Biochemist: The target is a Fur family ferric uptake regulator from Veillonellaceae: MACSLEDHREYLHQHGIKSTRPRNLVWEILLTHDGILSAEEIYQTAVQQGETVNFSTIYRVLELFVEKGLVEKSFFPGTQKNVFSVCHVGHTHHLICLRCHKTVDISPCPLSDLEKQIAAKTDFQIVGHHLEIYGYCPECRKIMK

The starting antibody Fv, numbered sequentially along each chain, is: VH: QVQLQESGPGLVKPSETLSLTCTVSGFSVSKDFWHWVRQAPGKGLEWLGVIMPGGYAMYNTPFTSRLTISVDTSKNQFSLKLSSVTAADTAVYYCAREDEDGEFHWGQGTLVTVSS VL: EIVLTQSPDFQSVTPKEKVTITCRASQSVGKFLHWYQQKPDQSPKLLIKHASELLSGIPSRFSGSGSGTDFTLTINSLEAEDAATYYCQQDSILPVTFGQGTKLEIK

The predicted pose of the binder on its target:
């Protein structure tokens, strides 16, 4: 994942998104907060950084990013709000602690063989997946004993 | 060019559900932000809630248990349902579109009276 | 929630005088503060957006200023047709909130 400002602008441009101050702001917040954010959390982060932006602008940017395939929109049952995360090209694998919400990426892809079998059966071109596995991290397991 | 028209019953009995529809012409209801605002007689403006692209609704805190805002894309309409009404819910109800510039475009308003 | 407090609640004004209405936000709204005029039995009419941007078709005697928490609507040389109730509104964050209104009457 690219972290430089120049890399951000080029990546957005490659997806047909003109660089604007709100678009760059939302993209940077999503990249720097490894995880899943609501539109309200993105707004609060922007305000805490001293940015002048309104909530509806942030939400419209998120919808543009979802339309262009840069951001995944999910419904999080715990808060009953839509949440947003950066689409990693093709593969997203998260192990999530239910107590402290620590998120760990799973590498290498645990579904590679399964996707090959599905592609062979369905003749689909598989371009990615989203996998979330829930549990308790080692630190939380120590406390819960 | 974009036009909004509120419709629904002008009289609702206490404890029943107030139901209003805003018909949108000249723009797709599946885009932009769609608000409900009300104004009790002789009082100020009170924001009730909004529905966002993708069917997301957010409600003002006093109304979270009674208010539902929804969209019907096939009719290009969005709607308000307010349950368990009392005389305090008597007001002119406005629907409004919030465009990309943050500007509200208001409907004409419809008076709803809550009375036995 | 951002509370908007207008001052004054009511003012009776002689034509041709300057009128100043203030709006104070409980926390910063940046420039996302808007001014509306509402006459009896009418929908609110937007006069000024983003604190100071006068909408097309609104007389130049109307102006707005401010940012953050303190905002002002000014009517230079009041006309009889300006008798109305005026509201400030913020949309920096949801819920959208309005000031309580300022009623202007002509003496």
């Amino acid at each position: 994942m690219a972290c430089s400002l120049e890399d951000h602008r080029e990546y957005l441009h490659q997806h047909g998104i003109k660089s604007t101050r709100p678009r760059n702001l939302v993209w940077e917040i999503l990249l720097t907060h490894d995880g899943i954010l609501s539109a309200e959390e993105i707004y609060q982060t922007a305000v805490q950084q001293g940015e002048t932006v309104n909530f509806s602008t942030i939400y419209r940017v998120l919808e543009l990013f979802v339309e262009k395939g840069l951001v995944e929109k999910s419904f999080f049952p715990g808060t009953q709000k839509n949440v947003f995360s950066v689409c990693h090209v093709g593969h997203t694998h998260h192990l999530i602690c239910l107590r402290c919400h620590k998120t760990v990426d799973i590498s290498p892809c645990p579904l590679s063989d399964l996707e090959k079998q599905i592609a062979a059966k369905t003749d689909f071109q598989i371009v990615g997946h989203h996998l979330e596995i829930y549990g308790y991290c080692p630190e939380c397991r120590k406390i819960m004993k | 060019q974009v036009q909004l028209q509120e419709s629904g019953p002008g009289l609702v009995k206490p404890s029943e559900t107030l139901s209003l529809t805003c018909t949108v012409s000249g723009f797709s209801v599946s885009k932009d932000f769609w608000h409900w605002v009300r104004q009790a007689p002789g009082k100020g403006l009170e924001w009730l809630g909004v529905i966002m692209p993708g069917g997301y609704a957010m409600y003002n805190t006093p109304f979270t248990s009674r208010l539902t805002i929804s969209v019907d894309t096939s009719k290009n309409q969005f709607s308000l349902k307010l349950s368990s009404v009392t005389a305090a819910d008597t007001a002119v109800y406005y629907c409004a579109r919030e465009d990309e510039d943050g500007e509200f475009h208001w409907g004409q308003g419809t008076l709803v009276t809550v009375s036995s | 929630e951002i509370v908007l407090t207008q001052s004054p609640d009511f003012q009776s004004v002689t034509p041709k005088e300057k009128v100043t209405i203030t709006c104070r936000a409980s926390q910063s709204v940046g420039k996302f503060l808007h001014w509306y005029q509402q006459k009896p039995d009418q929908s609110p009419k937007l006069l000024i957006k983003h604190a100071s941007e006068l909408l097309s078709g609104i007389p130049s005697r109307f102006s707005g200023s401010g940012s953050g928490t303190d905002f002002t609507l000014t009517i230079n040389s009041l006309e009889a047709e300006d008798a109305a109730t005026y509201y400030c509104q913020q949309d920096s964050i949801l819920p959208v909130t309005f000031g309580q209104g300022t009623k202007l009457e002509i003496k």

Every structure and outcome here is a computed prediction, not a laboratory measurement.

Using H: and L: for the binder's heavy and light chains, and no prefix for the target, does H:P53L with L:G30Q help or harm binding?

Structural biologist: It is predicted to help, making this candidate the incumbent, our best so far. H:L53 trades proline's Y59 contacts for packing on E63, and H:E100 eases off R60. Where glycine grazed T52, L:Q30 hydrogen-bonds to the V53 backbone. Either mutation could be responsible.

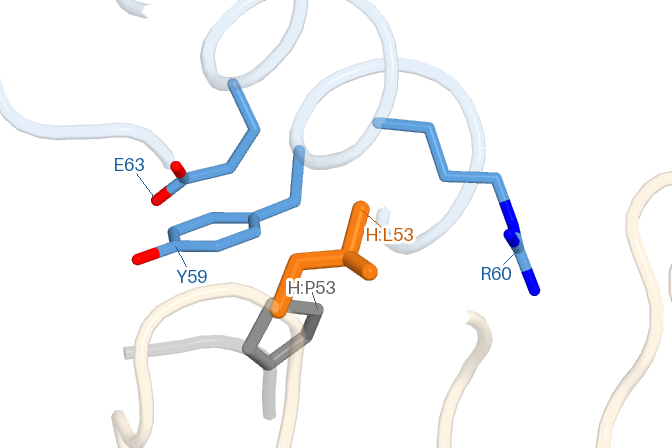
H:P53L beside Y59, R60 and E63, with the old side chain gray, the new orange and target residues blue. Each close-up shows one of several predicted models, with close polar atoms joined by dashes; the description keeps to bonds found in a majority of the models.

Biochemist: Is the binder worse after H:F33W, H:L53Y and H:E100Y?

Structural biologist: Yes, far worse in the prediction. In the incumbent, H:F33 lies against S56, Y59 and R60, H:L53 meets E63, and H:E100 skims R60. With three larger aromatics, no reliable pose emerges, so contacts cannot identify a culprit.

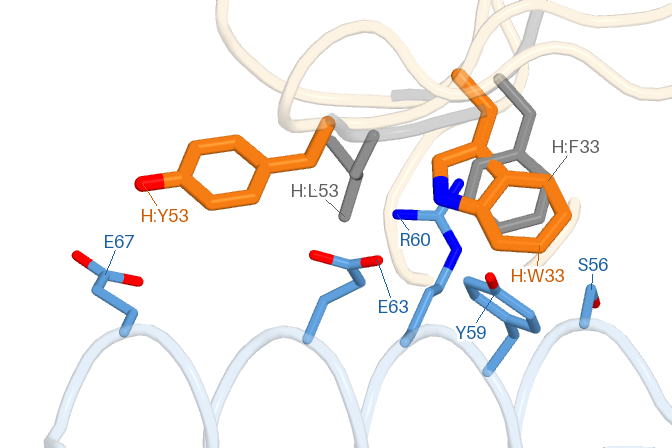
H:F33W and H:L53Y with S56, Y59, R60, E63 and E67.

Biochemist: Does L:L94A enhance binding?

Structural biologist: No, it reduces predicted binding. Alanine still touches F55, and H:M58 picks up Y59, but a methyl group probably covers less of the F55 ring than leucine does.

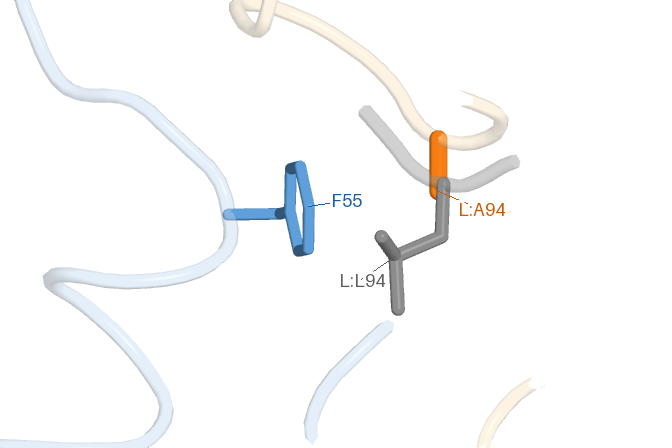
L:L94A beside F55.

Biochemist: Do H:D32Y, H:M52L and L:I93W make a stronger binder or a weaker one?

Structural biologist: A much weaker one, as modelled, with no trustworthy pose. The original residues supply a salt bridge to R60, packing on Y59 and packing on Y43, respectively. Tyrosine cannot keep that salt bridge, though any of the three might be at fault.

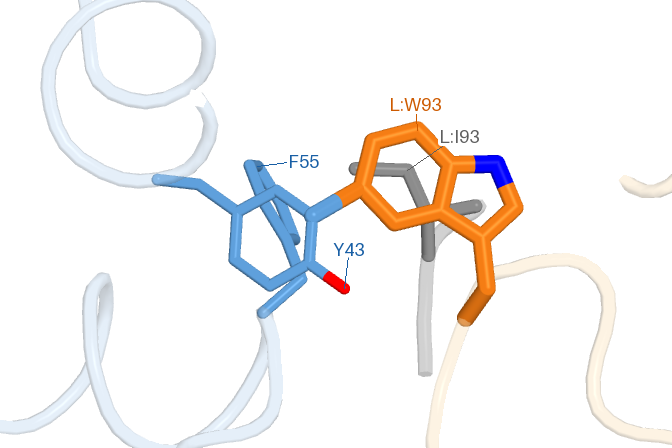
L:I93W with Y43 and F55.

Biochemist: Tell me plainly whether H:E98D with L:F32L helps or harms.

Structural biologist: It harms predicted binding badly. H:E98 hydrogen-bonds to S56 and, through its backbone, R60, while L:F32 covers T52, V53 and N54. The smaller replacements may fall short, but this candidate cannot be placed confidently enough to tell.

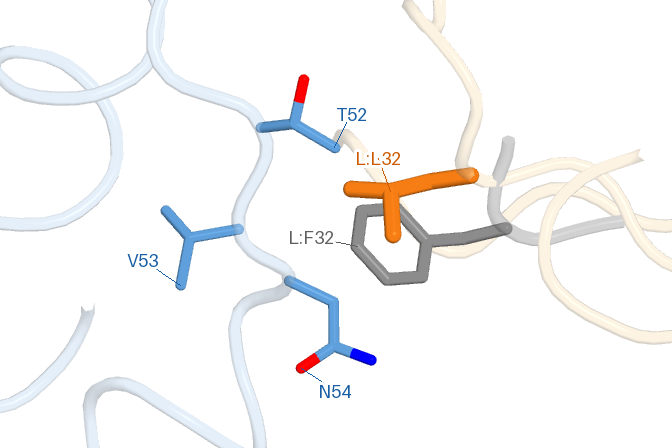
L:F32L beside T52, V53 and N54.

Biochemist: Is H:E98Q alone worse than the incumbent?

Structural biologist: No, it is expected to bind better, and we keep it. Glutamine retains the backbone bond to R60 but loses the S56 bond, and L:D91 loses one to N54. Meanwhile H:L53 gains packing on Y59, and H:E100 on R60. Perhaps a neutral amide costs less to bury than a carboxylate.

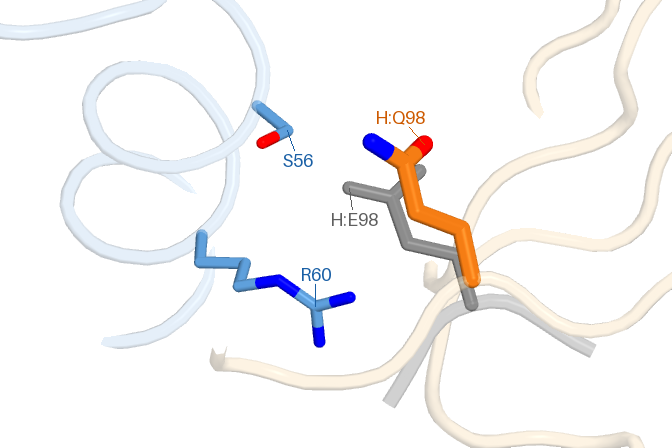
H:E98Q with S56 and R60.

Biochemist: Does combining H:G102D, L:D91I and L:S92A enhance binding?

Structural biologist: Yes, computed binding improves, and all three carry forward. Where glycine had no steady contact, H:D102 hydrogen-bonds to N54 and S56, donors well suited to a carboxylate. L:I91 makes a backbone bond to N54, which aspartate only brushed. L:A92 gives up serine's Y43 bonds but keeps the backbone pairing with F55. H:F33 and L:V96 also close on F55, while H:Q98 loses its R60 bond. No single mutation can take the credit.

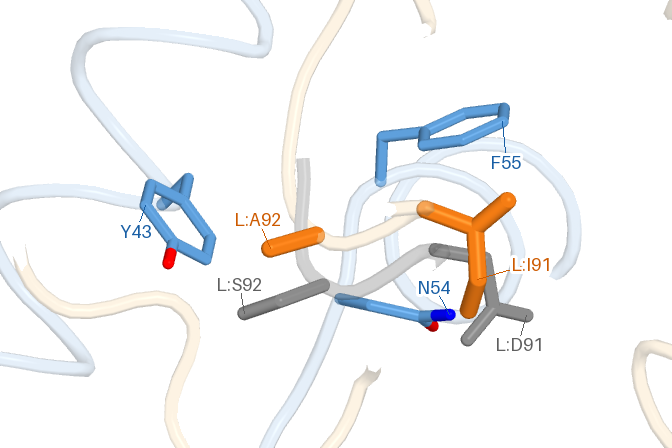
L:S92A and L:D91I with Y43, N54 and F55.

Biochemist: On this incumbent, is L:L94A stronger or weaker?

Structural biologist: Much weaker, by prediction. Leucine rests on F55, whereas alanine hardly reaches it. H:F33 also loses F55, and L:I91 its N54 bond, suggesting that leucine helps seat the surrounding interface.

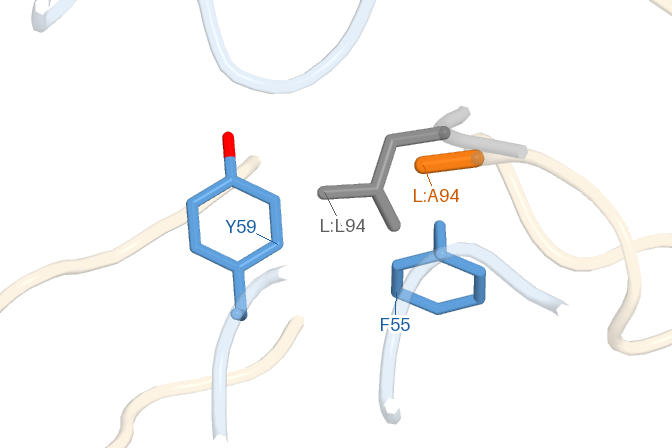
L:L94A with F55 and Y59.

Biochemist: Does L:Q30D help or harm?

Structural biologist: It harms modelled binding. Glutamine hydrogen-bonds to Y43 and the V53 backbone here. Aspartate merely leans on T52, which L:K31 lets go. Being shorter and lacking a side-chain donor, it probably cannot reproduce those bonds.

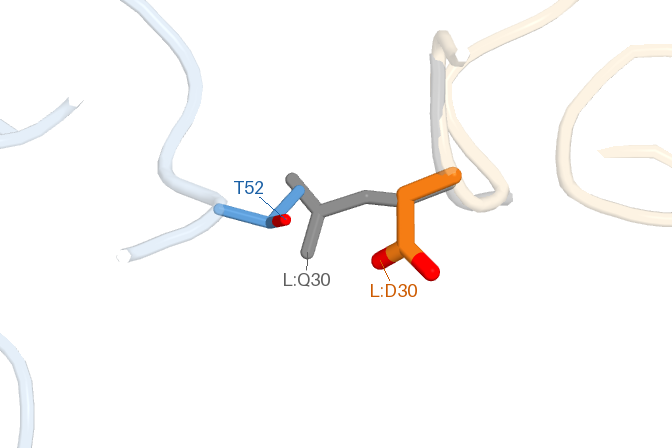
L:Q30D near T52, with the old binder laid onto the new pose.

Biochemist: Is the binder worse after L:I93L?

Structural biologist: No, predicted binding is about the same, so the incumbent stays. Leucine keeps the Y43 packing and adds E40. L:Q27, L:S28 and L:Q30 gain contacts with Q44, Y43 and V47, respectively, while H:D99 loses its backbone bond to R60. Extra contacts need not bring a net benefit.

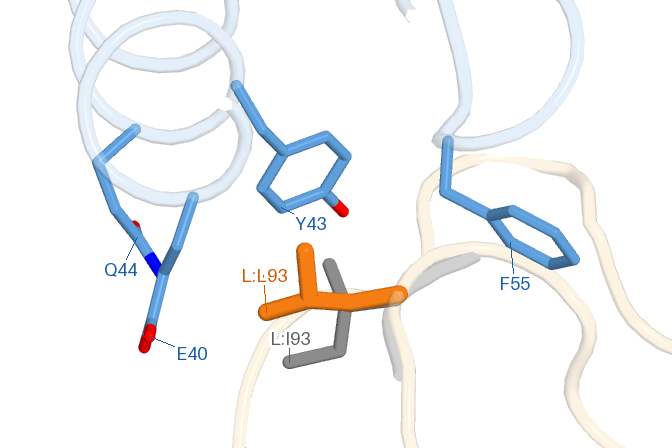
L:I93L among E40, Y43, Q44 and F55.

Biochemist: Do L:F32Y, L:L94A and L:V96I together enhance binding?

Structural biologist: No, they sharply reduce it in the prediction. L:Y32 keeps phenylalanine's packing and adds a bond to the V53 backbone, and L:I96 meets F55 as valine did. But L:A94 scarcely touches that ring, and H:F33 loses it. This resembles L:L94A alone, so the other mutations apparently fail to compensate.

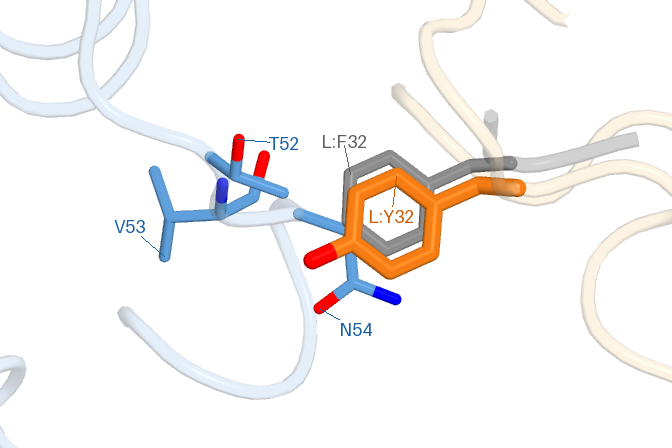
L:F32Y beside T52, V53 and N54.

Biochemist: Which describes the L:Q30W candidate, stronger or weaker?

Structural biologist: Far weaker, as computed. Tryptophan lies against V47 and T52 but forfeits glutamine's bonds to Y43 and V53. Although L:A92 gains a backbone bond to Y43, L:K31 loses T52 and L:I91 loses N54. Bulk seems a poor substitute for a well-placed amide.

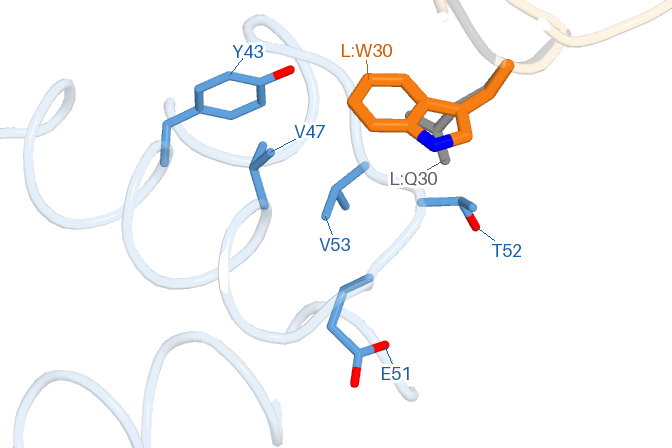
L:Q30W with Y43, V47, E51, T52 and V53, the old binder overlaid on the new pose.

Biochemist: Does H:L53A with H:D102A help or harm?

Structural biologist: It greatly harms predicted binding. H:A53 exchanges E63 packing for a backbone bond to Y59, and H:A102 loses aspartate's bonds to N54 and S56. H:F33 and L:V96 leave F55, and the L:I91 bond to N54 disappears. That undoes many contacts that arrived alongside H:D102, though neither mutation is isolated.

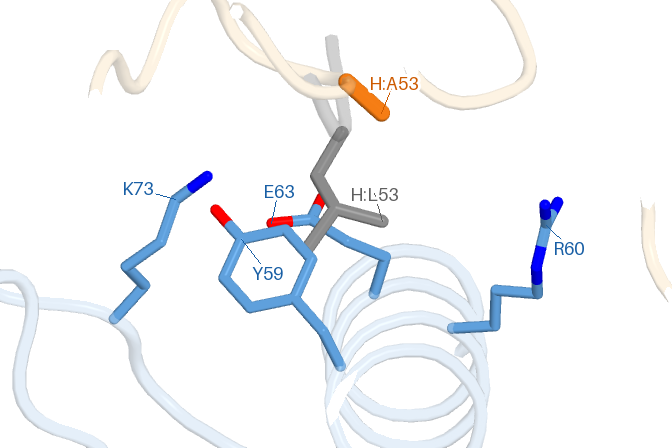
H:L53A with Y59, R60, E63 and K73.

Biochemist: Is binding worse with H:D32P, H:L53W and H:E100Q?

Structural biologist: Yes, it is expected to be worse. H:W53 adds Y59 to the E63 contact, and H:Q100 sits against R60 as glutamate did. H:P32, however, only grazes R60 and E63. Losing aspartate's salt bridge to R60 is a plausible cause, though the other mutations may contribute.

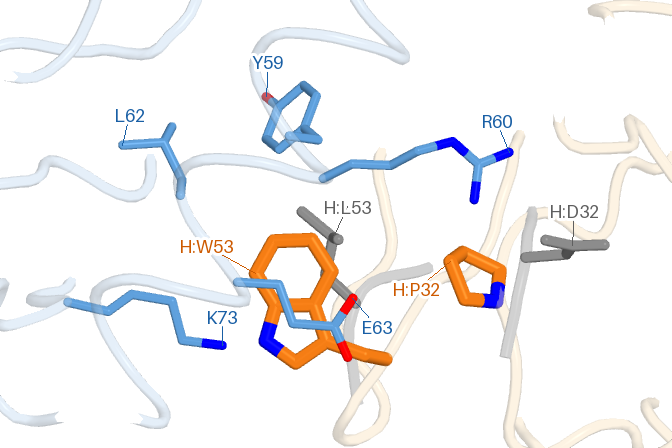
H:L53W and H:D32P with Y59, R60, L62, E63 and K73.

Biochemist: Does L:I93P enhance binding?

Structural biologist: Yes, it enhances modelled binding, and this candidate becomes the incumbent. Proline rests on Y43 as isoleucine did. H:M52 gains F55, and the H:L53 and H:G54 backbones bond to Y59 and K73. In exchange, H:F33 loses F55, L:Q30 its Y43 bond and L:K31 its T52 contact. Proline may stiffen the loop in a favorable shape.

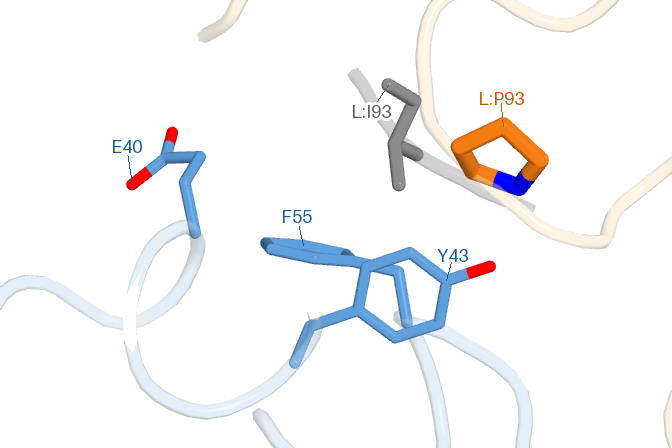
L:I93P with E40, Y43 and F55.

Biochemist: With that proline next door, is L:L94A stronger or weaker?

Structural biologist: Far weaker, the prediction says, so leucine stays. Its F55 packing vanishes, leaving alanine without a stable contact, and H:G54 loses K73. H:M58 picks up F55, evidently without making up the difference.

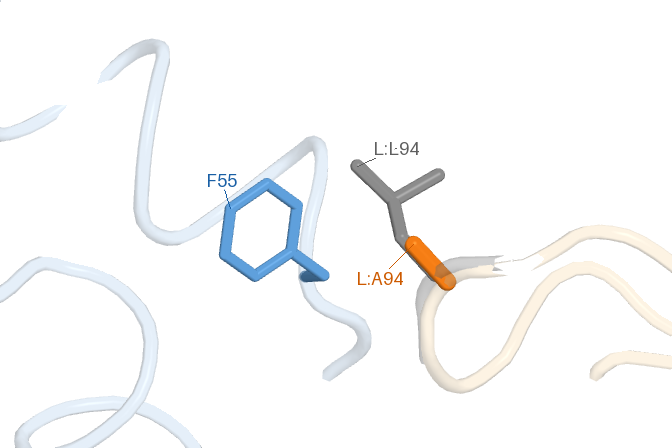
L:L94A near F55.

Biochemist: Which design comes out best overall?

Structural biologist: The one carrying H:P53L, H:E98Q, H:G102D, L:G30Q, L:D91I, L:S92A and L:I93P. It has a confidently modelled interface and is predicted to bind far better than the start: VH: QVQLQESGPGLVKPSETLSLTCTVSGFSVSKDFWHWVRQAPGKGLEWLGVIMLGGYAMYNTPFTSRLTISVDTSKNQFSLKLSSVTAADTAVYYCARQDEDDEFHWGQGTLVTVSS VL: EIVLTQSPDFQSVTPKEKVTITCRASQSVQKFLHWYQQKPDQSPKLLIKHASELLSGIPSRFSGSGSGTDFTLTINSLEAEDAATYYCQQIAPLPVTFGQGTKLEIK

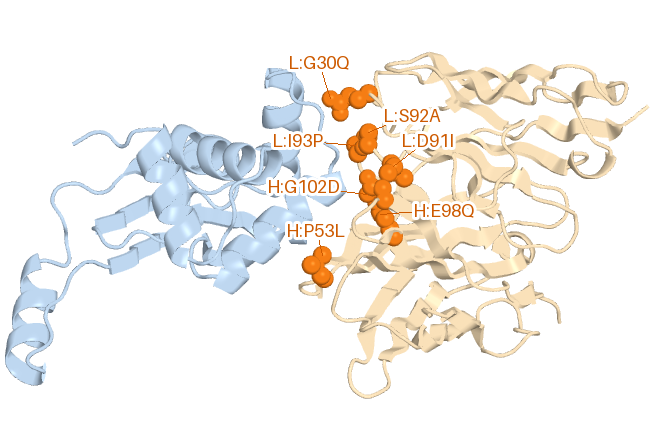
The final complex, target pale blue and binder pale orange, with side chains that differ from the start as orange spheres.

Biochemist: What does this target want from a binder?

Structural biologist: Most clearly, the predictions favor hydrophobic cover for F55, from leucine at L:94 with H:M52 alongside. The backbones of L:I91 and L:A92 bond to N54 and F55, and proline is preferred at L:93, against Y43.

Along the loop from E51 to N54, they favor an amide at L:30 that reaches the target backbone, with aromatic L:F32 beside it. Near N54 and S56, neutral glutamine beats glutamate at H:98, and aspartate at H:102 supplies hydrogen bonds. On the helix bearing Y59, R60 and E63, the best design pairs acidic H:D32 with R60 and packs with H:F33, H:L53 and H:Y56. The preferences at L:30, L:93, L:94 and H:98 rest on single mutations, while the others are inferred from combinations or contacts.

The predictions discourage trimming L:L94 to alanine or putting aspartate or tryptophan at L:30. More tentatively, they argue against removing the aspartates at H:32 and H:102 or introducing several large aromatics at once.